User: A phenylalanine flanked by alanine, valine and leucine side chains sits in the middle of this site. The target is the methicillin resistance regulatory protein MecI from Planctomycetota, and the binder is a 65-residue minibinder.

Target: MAVEQLSRREREIVDILYAKEEATAAEVRLAMSGDPSDATVRTLLRILGEKGLVKFKRQGRHYRYRPVQPKKRAAKQAFRHVLNVFFGGSVEAALASHLSDPKTQLDQDELNRLRELISEAERGETT

Starting binder: SSKEAVSSFLNSLLKLQEAYEKLNNDVFFSKKPTQDDMLEGFMDGMKDPEFREGARKYIDKVEKQ

Backbone model:
């Protein structure tokens, strides 16, 4: 499937939807530059839908729009993502959760090696 | 090696990420994350003093039991 060329305004809407992940036409309009009319925004959203780049669903009186392909993240960001989603960004909480299963507890040798990792990182930071 | 000491922990988090992706359409990565990607993210975290302190607090808590 070939990706069609996007007009400047169409690309602006797609970028807004990637940043917001999901939005109404009103929310898209408010984020756009140049104060486009509501009718203009709705027409552009319909065109993007016909191009297969945007999808929508009705919720009550409003359509909510989202990009067909979600924003990609670098794979190494998966670690930080899990911490943020499940543990409030806290490595201490994540490690403690791992301890709740006796089969996954770190023994003294493993704790010492974790302490070594911390020390190595600190030496890389100072002179 | 010192990096192997956290491999079980990182594998557990990788499985959580995989489950999250199956339930949510809004999160994608440039490739499917691997345990090496999780290790890279962990080691990047170790560059942050606040992250290191969190890991140290875990060790201290465990050793005081």

How do they meet?

Advisor: All the structures and binding effects here are computed, not measured. That phenylalanine is target Phe79, and all three binder helices reach it, through Leu10, Leu13, Met38, Phe42 and Phe51. The loop after the binder's first helix lies near target Ala75 and His81, while its third helix covers target Leu95, Leu114 and Ile118. Each step makes swaps in the working design, the best one so far.

User: Do F9L and L13E make the binder stickier in the predictions?

Advisor: No, it is predicted to be far less sticky. In the first helix, binder Phe9 rests against target Ala94, Leu95 and His98, and binder Leu13 against target Phe79, Val82 and Phe87. The variant has no reliable placement. Burying a charge among those hydrophobic groups is probably costly, though losing the ring may matter too.

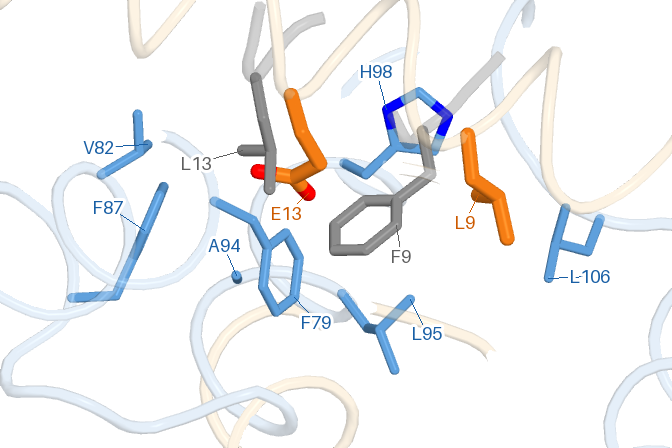
F9L and L13E overlaid on the earlier pose near target Phe79, Val82 and Leu95, with old side chains gray, new ones orange and target residues blue. The close-ups each come from a single predicted structure, whose polar contacts are dashed; a bond that most other predictions lack is treated as absent in the text.

User: With A5S, M46Q and R56D, is the modelled binder stronger or weaker?

Advisor: Much weaker in the model, with no dependable pose. Binder Ala5 originally meets target Glu110 and Arg113. Binder Met46 and Arg56 both cover target Ile118, and the arginine pairs with target Glu122. The swaps plausibly strip hydrophobic cover and turn an attraction into a repulsion.

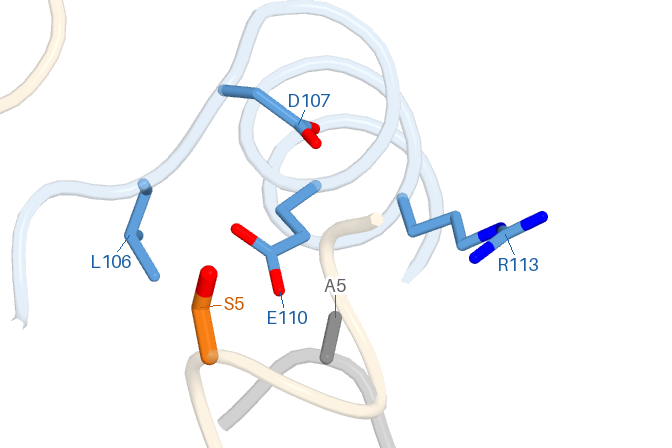
A5S overlaid on the earlier pose near target Glu110 and Arg113.

User: Do F29P and P33Y leave predicted binding unchanged?

Advisor: No, predicted binding goes down. Phe29 in the binder's loop lies across target Arg73, Ala75, Gln77, Ala78 and His81, whereas proline there finds no lasting partner. Binder Tyr33 keeps its predecessor's contact with target Ala78, so position 29 is the likelier cause.

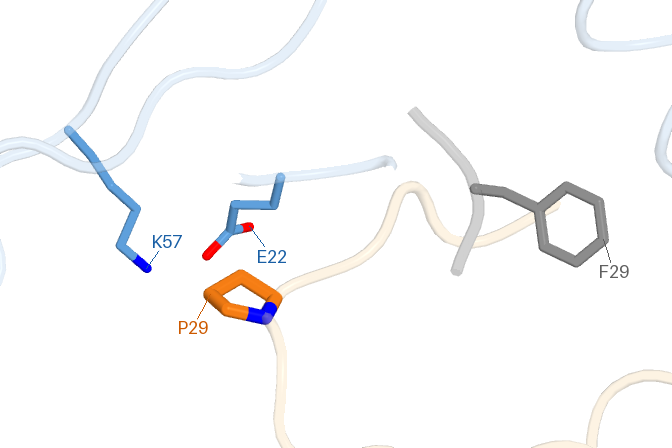
F29P near target Glu22 and Lys57, with the old binder overlaid on the new pose.

User: Do L10F and F29R improve the computed affinity?

Advisor: No, computed affinity drops. Binder Leu10 touches target Phe79, but the bulkier Phe10 holds no stable contact, and neither does Arg29. New packing by binder Phe42 and Phe51 apparently fails to compensate.

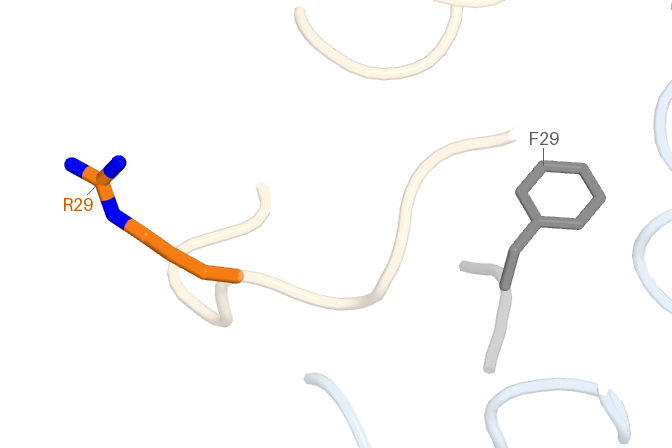
F29R, with the old binder overlaid on the new pose and no target residue near enough to draw.

User: Is the S2Y and Q17F variant expected to lose or gain affinity?

Advisor: It is expected to lose affinity. In the first helix, Tyr2 keeps the contact with target Leu117, and Phe17 the one with target Val82. However, phenylalanine cannot replace binder Gln17's hydrogen bond to target His81, and another between binder Glu63 and target Gln108 disappears. Those losses may explain the decline.

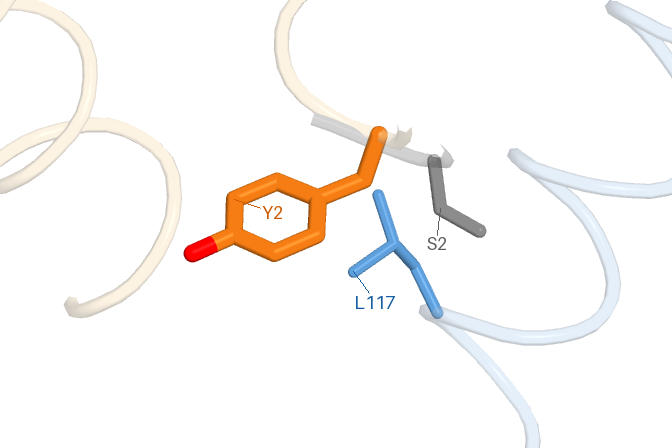
S2Y beside target Leu117, with the old binder overlaid on the new pose.

User: What do D26G, F28K, F29P and Y58L do to predicted affinity?

Advisor: They lower predicted affinity sharply, leaving the pose uncertain. Binder Phe28 only grazes the target, but Asp26 forms a salt bridge with target Arg66, Phe29 packs broadly, and Tyr58 in the third helix covers target Leu95, Ala96 and Leu99. Disturbing both regions at once is probably too much.

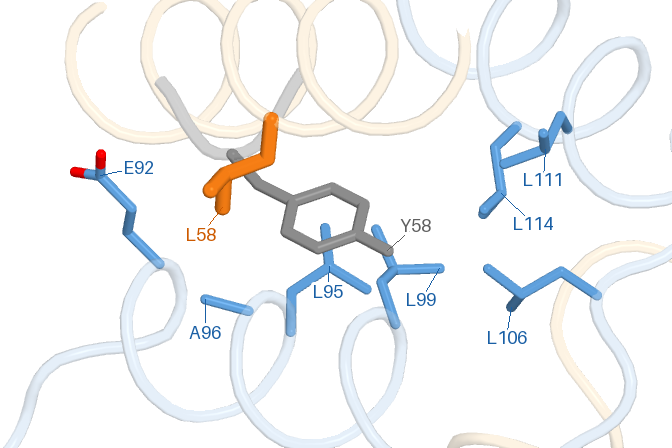
Y58L among target Leu95, Ala96 and Leu99.

User: Do F9L, F28E and F42L make the modelled binder stickier?

Advisor: No, far less sticky in the model, which settles on no clear arrangement. Binder Phe9 normally sits against target Leu95, and Phe42, in the second helix, against target Phe79. Leucine is also hydrophobic but may underfill these spaces. Both steps containing F9L fare badly, though neither isolates it.

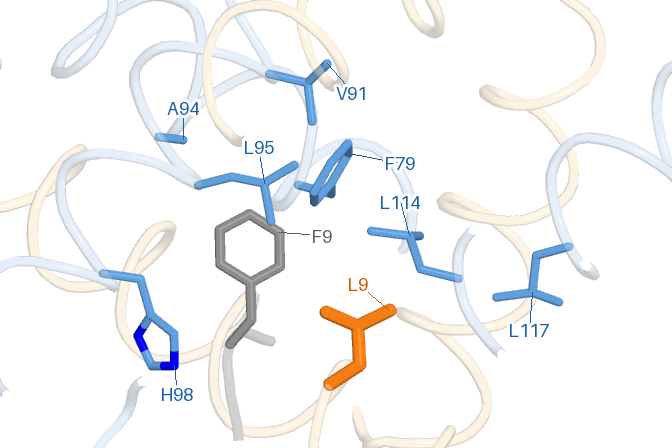
F9L overlaid on the earlier pose near target Ala94, Leu95 and His98.

User: Do Q17K and D26G give a stronger or a weaker predicted binder?

Advisor: A far weaker one is predicted, without a trustworthy pose. The swaps replace the binder's hydrogen-bonding partner for target His81 and its salt-bridge partner for target Arg66. Added positive charge may suit this basic region poorly, and glycine may loosen the loop.

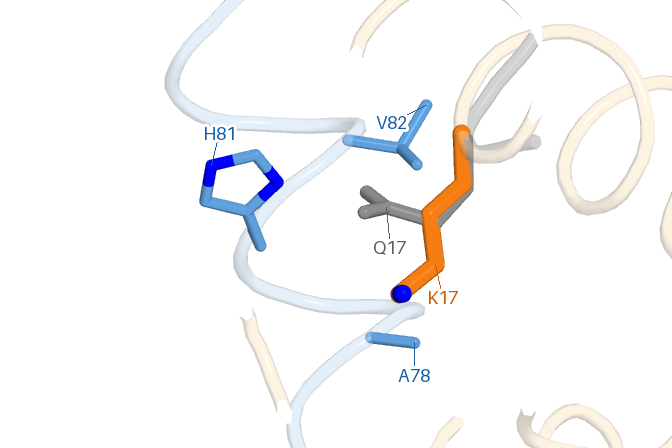
Q17K overlaid on the earlier pose near target Ala78, His81 and Val82.

User: Is computed binding unchanged by Q17L, D26P, F29Q and V62S?

Advisor: No, computed binding falls. Binder Leu17 trades the hydrogen bond to target His81 for packing against Ala78, and binder Ser62 still reaches target Leu111. Pro26 and Gln29 both disengage from the target, which again suggests that loop contacts matter.

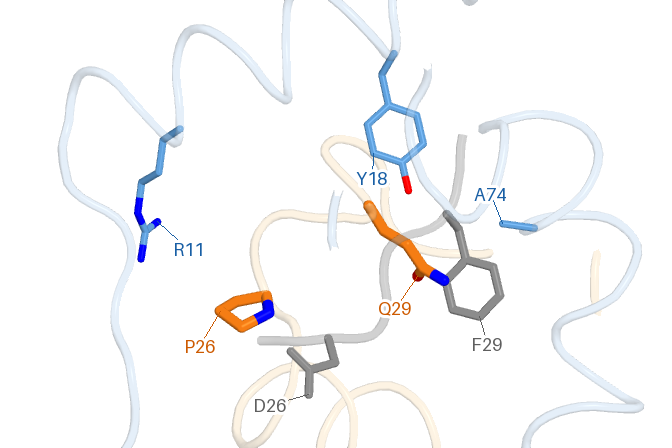
F29Q and D26P with target Arg11, Tyr18 and Ala74, the old binder overlaid on the new pose.

User: Does predicted affinity improve with F9Y, L16E, A55L and E63R?

Advisor: No, predicted affinity drops steeply, and the binder cannot be placed reliably. Binder Leu16 lies among target Val82, Phe86 and Phe87, probably a poor home for glutamate. E63R reverses a charge paired with target Arg115, while binder Tyr9 and Leu55 add bulk at packed positions. Any of these could contribute.

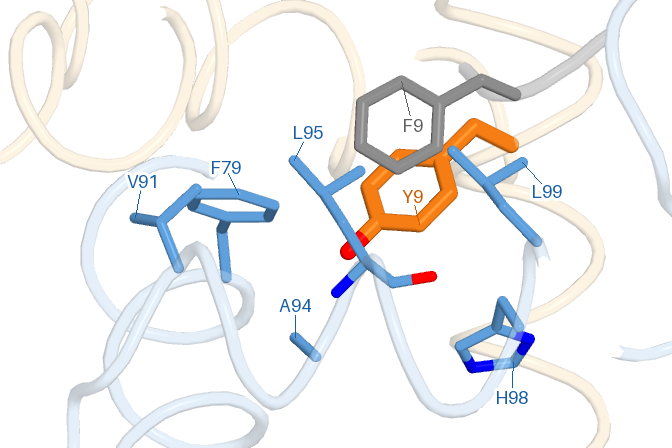
F9Y near target Ala94, Leu95 and His98.

User: With K31G and R56K, is modelled affinity lost or gained?

Advisor: Modelled affinity is lost. Binder Lys56 preserves the arginine's packing against target Ile118 and its salt bridge to Glu122. Glycine, however, gives up binder Lys31's contact with target Ala75 and adds flexibility, making the loop swap the more plausible cause.

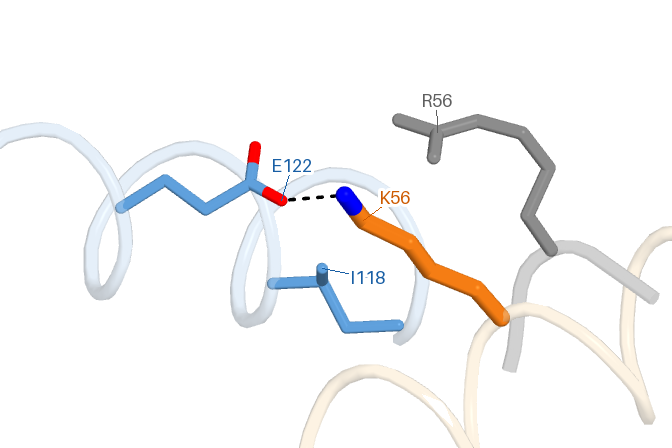
R56K beside target Ile118 and Glu122.

User: What do S8Q, E40Q and R56L do to expected affinity?

Advisor: They lower expected affinity, so the starting sequence remains the working design. Binder position 8 only brushes target His98 either way. Gln40 loses the salt bridge to target Lys76, and Leu56 keeps target Ile118 but loses the bridge to Glu122. These charge pairs appear useful.

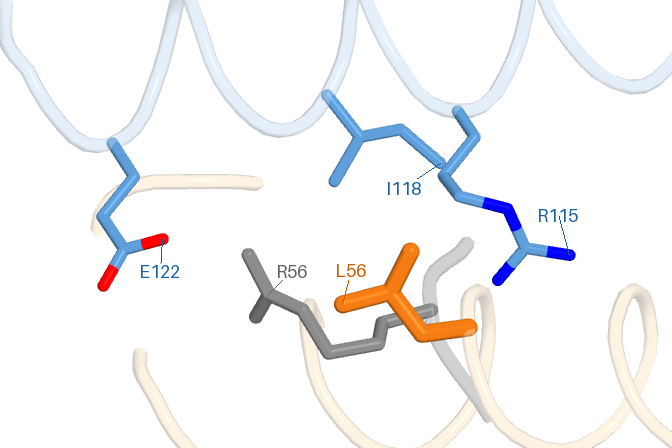
R56L near target Arg115, Ile118 and Glu122.

User: Are S2P, S12L, K31M and I59V predicted to make the binder stickier?

Advisor: Yes, it is predicted to be stickier, and all four swaps enter the working design. Binder Met31 reaches target Tyr18 and Ala74 as well as Ala75, and Leu12 packs against target His98, which serine hardly reaches. Binder Pro2 retains target Leu117, while Val59 adds target Leu111 to Leu114 and Arg115.

Elsewhere, binder Glu21 pairs with target Arg11, and binder Lys32 makes a backbone hydrogen bond to target Asp15, although binder Leu10 leaves target Phe79. The broader footprint may explain the gain, but no single swap can take the credit.

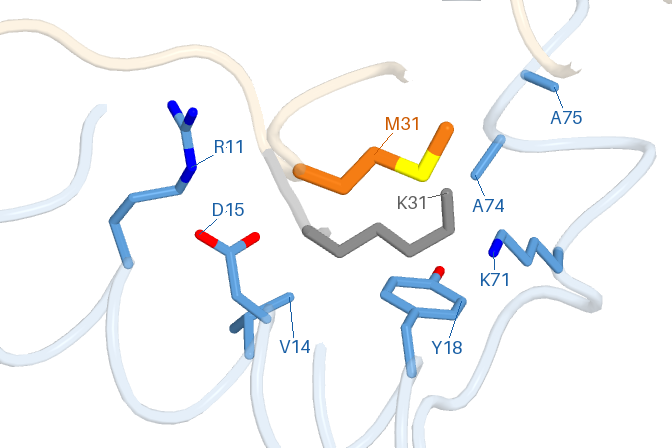
K31M near target Tyr18, Ala74 and Ala75, with the old binder overlaid on the new pose.

User: Is the F29L and K32R variant computed to be stronger or weaker than that?

Advisor: It is computed to be stronger, and both swaps carry forward. In the preceding design, binder Phe29 packs only against target His81. Leu29 also reaches target Ala78 and Val82, keeping the backbone hydrogen bond to Arg11. Binder Arg32 keeps the backbone bond to target Asp15, and binder Phe28 now settles against target His81, Val85 and Phe86. The branched leucine may let the loop seat more snugly.

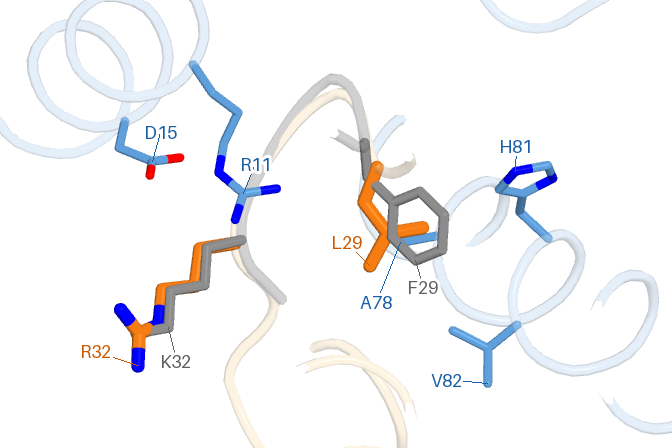
F29L and K32R with target Arg11, Asp15, Ala78, His81 and Val82.

User: Do R52Y and K57R leave modelled binding unchanged?

Advisor: Yes, modelled binding is about the same, and neither swap is kept. In the third helix, Tyr52 gives up the salt bridge to target Glu125, while Arg57 gains one with target Glu92. These may cancel, though loop contacts also shift.

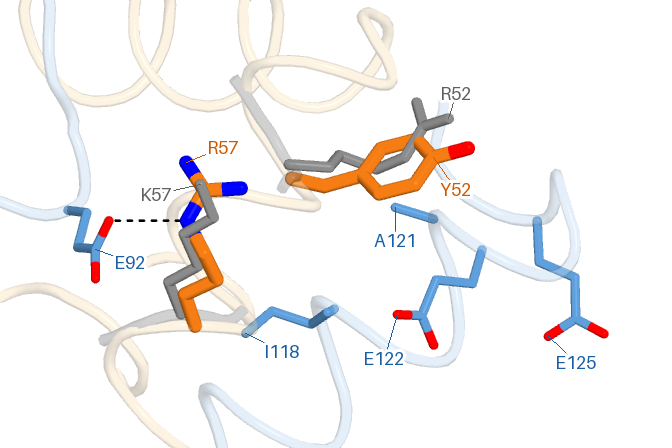
R52Y and K57R with target Glu92, Ala121, Glu122 and Glu125.

User: Do F28L, M38F and K61A improve predicted affinity?

Advisor: Yes, predicted affinity improves, and this becomes the working design. In the second helix, Phe38 keeps methionine's contacts with target Phe79 and Val82 and adds Ala78. Binder Leu28 still covers target His81, Val85 and Phe86, though its backbone bond to His81 goes. Binder Ala61 drops a salt bridge to target Glu92. Fuller central packing plausibly outweighs those losses.

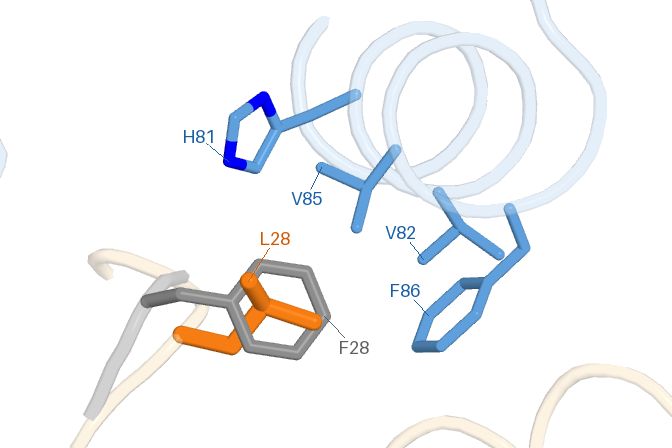
F28L against target His81, Val85 and Phe86.

User: Does the V27P, M31R and R32K variant lose or gain computed affinity?

Advisor: It loses a great deal of computed affinity. Binder Val27 touches target Leu6, Arg8 and Arg11, but proline keeps only Arg11. Binder Lys32 loses arginine's salt bridge and backbone bond to target Asp15. Binder Arg31 still meets target Tyr18, but brings a charge to a packing role. Together the swaps seem to unseat the loop.

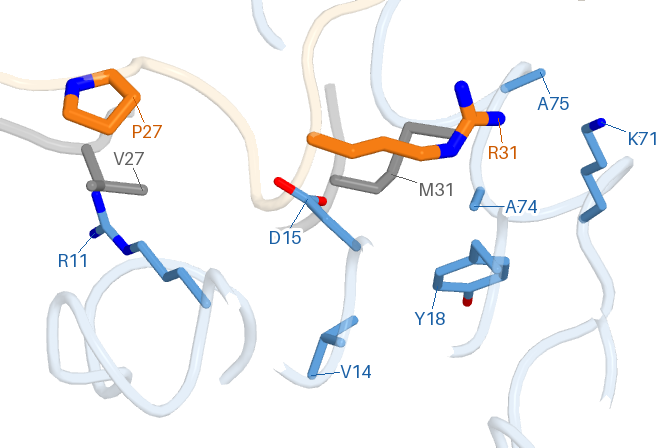
M31R and V27P with target Arg11, Asp15 and Tyr18.

User: What do V27P, M31Y and F38M do to modelled affinity?

Advisor: They lower modelled affinity greatly, and no convincing pose emerges. Methionine at binder position 38, beside target Phe79, is tolerated in earlier designs, so its return seems an incomplete explanation. Proline may distort the loop near target Arg8, or tyrosine may crowd target Tyr18.

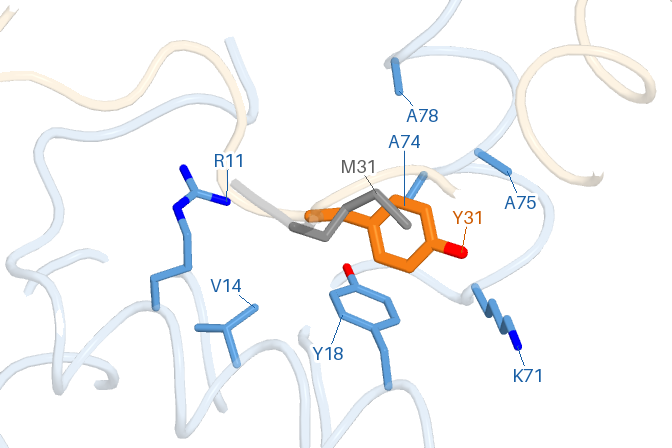
M31Y near target Val14, Tyr18 and Ala74.

User: Do A5G, L16F, L29D and F51Y make the predicted binder stickier?

Advisor: No, it is predicted to be far less sticky, with its position unresolved. Asp29 puts a charge where binder Leu29 meets target Ala78, His81 and Val82. Binder Phe16 may crowd target Phe86 and Phe87, Tyr51 adds a hydroxyl near target Phe79 and Val91, and Gly5 may weaken the first helix. Their effects cannot be separated.

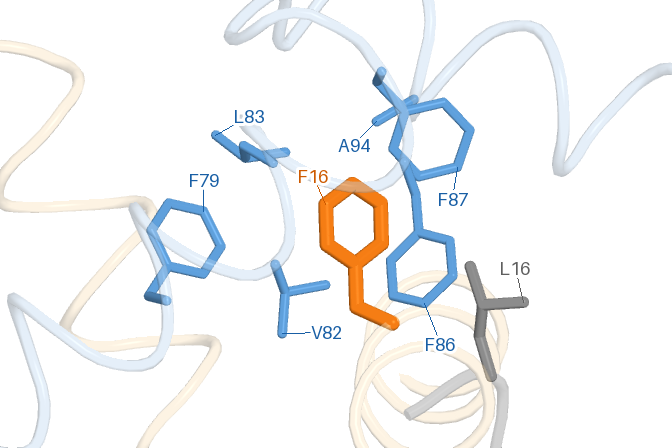
L16F overlaid on the earlier pose near target Val82, Phe86 and Phe87.

User: Which design comes out best overall?

Advisor: The one carrying S2P, S12L, F28L, F29L, K31M, K32R, M38F, I59V and K61A. It is predicted to bind far better than the start, with a confidently modelled interface.

Final binder: SPKEAVSSFLNLLLKLQEAYEKLNNDVLLSMRPTQDDFLEGFMDGMKDPEFREGARKYVDAVEKQ

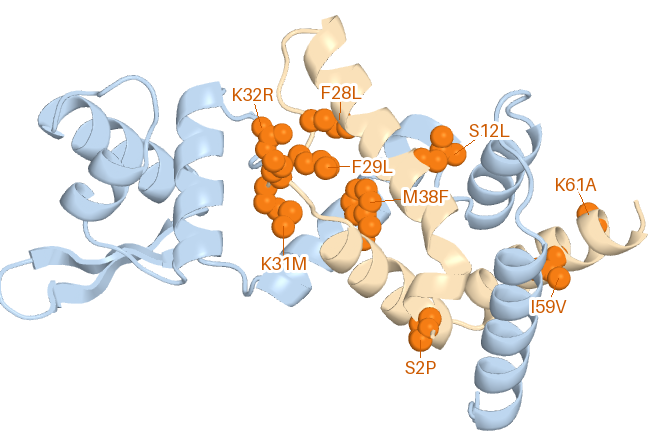
The final complex, with the target pale blue, the binder pale orange and side chains that differ from the start as orange spheres.

User: What does this target want from a binder?

Advisor: The predictions favor a well-filled hydrophobic centre, although every step combines swaps, so individual preferences are inferences. Binder Leu13 and aromatic Phe38, Phe42 and Phe51 surround target Phe79. Binder Phe9 and Tyr58 cover target Leu95, while leucines at binder positions 12 and 16 meet target His98 and Phe86, respectively.

In the binder's loop, they favor nonpolar, nonaromatic side chains: Val27 by target Leu6, Leu28 and Leu29 around target His81, and Met31 on target Tyr18. Around the edge, they favor complementary charges, with binder Glu21, Arg32, Arg56 and Glu63 facing target Arg11, Asp15, Glu122 and Arg115, respectively.

They disfavor acidic residues at binder positions 13, 16 and 29, smaller replacements for the rings at 9, 42 and 58, and new prolines or glycines where the loop touches the target.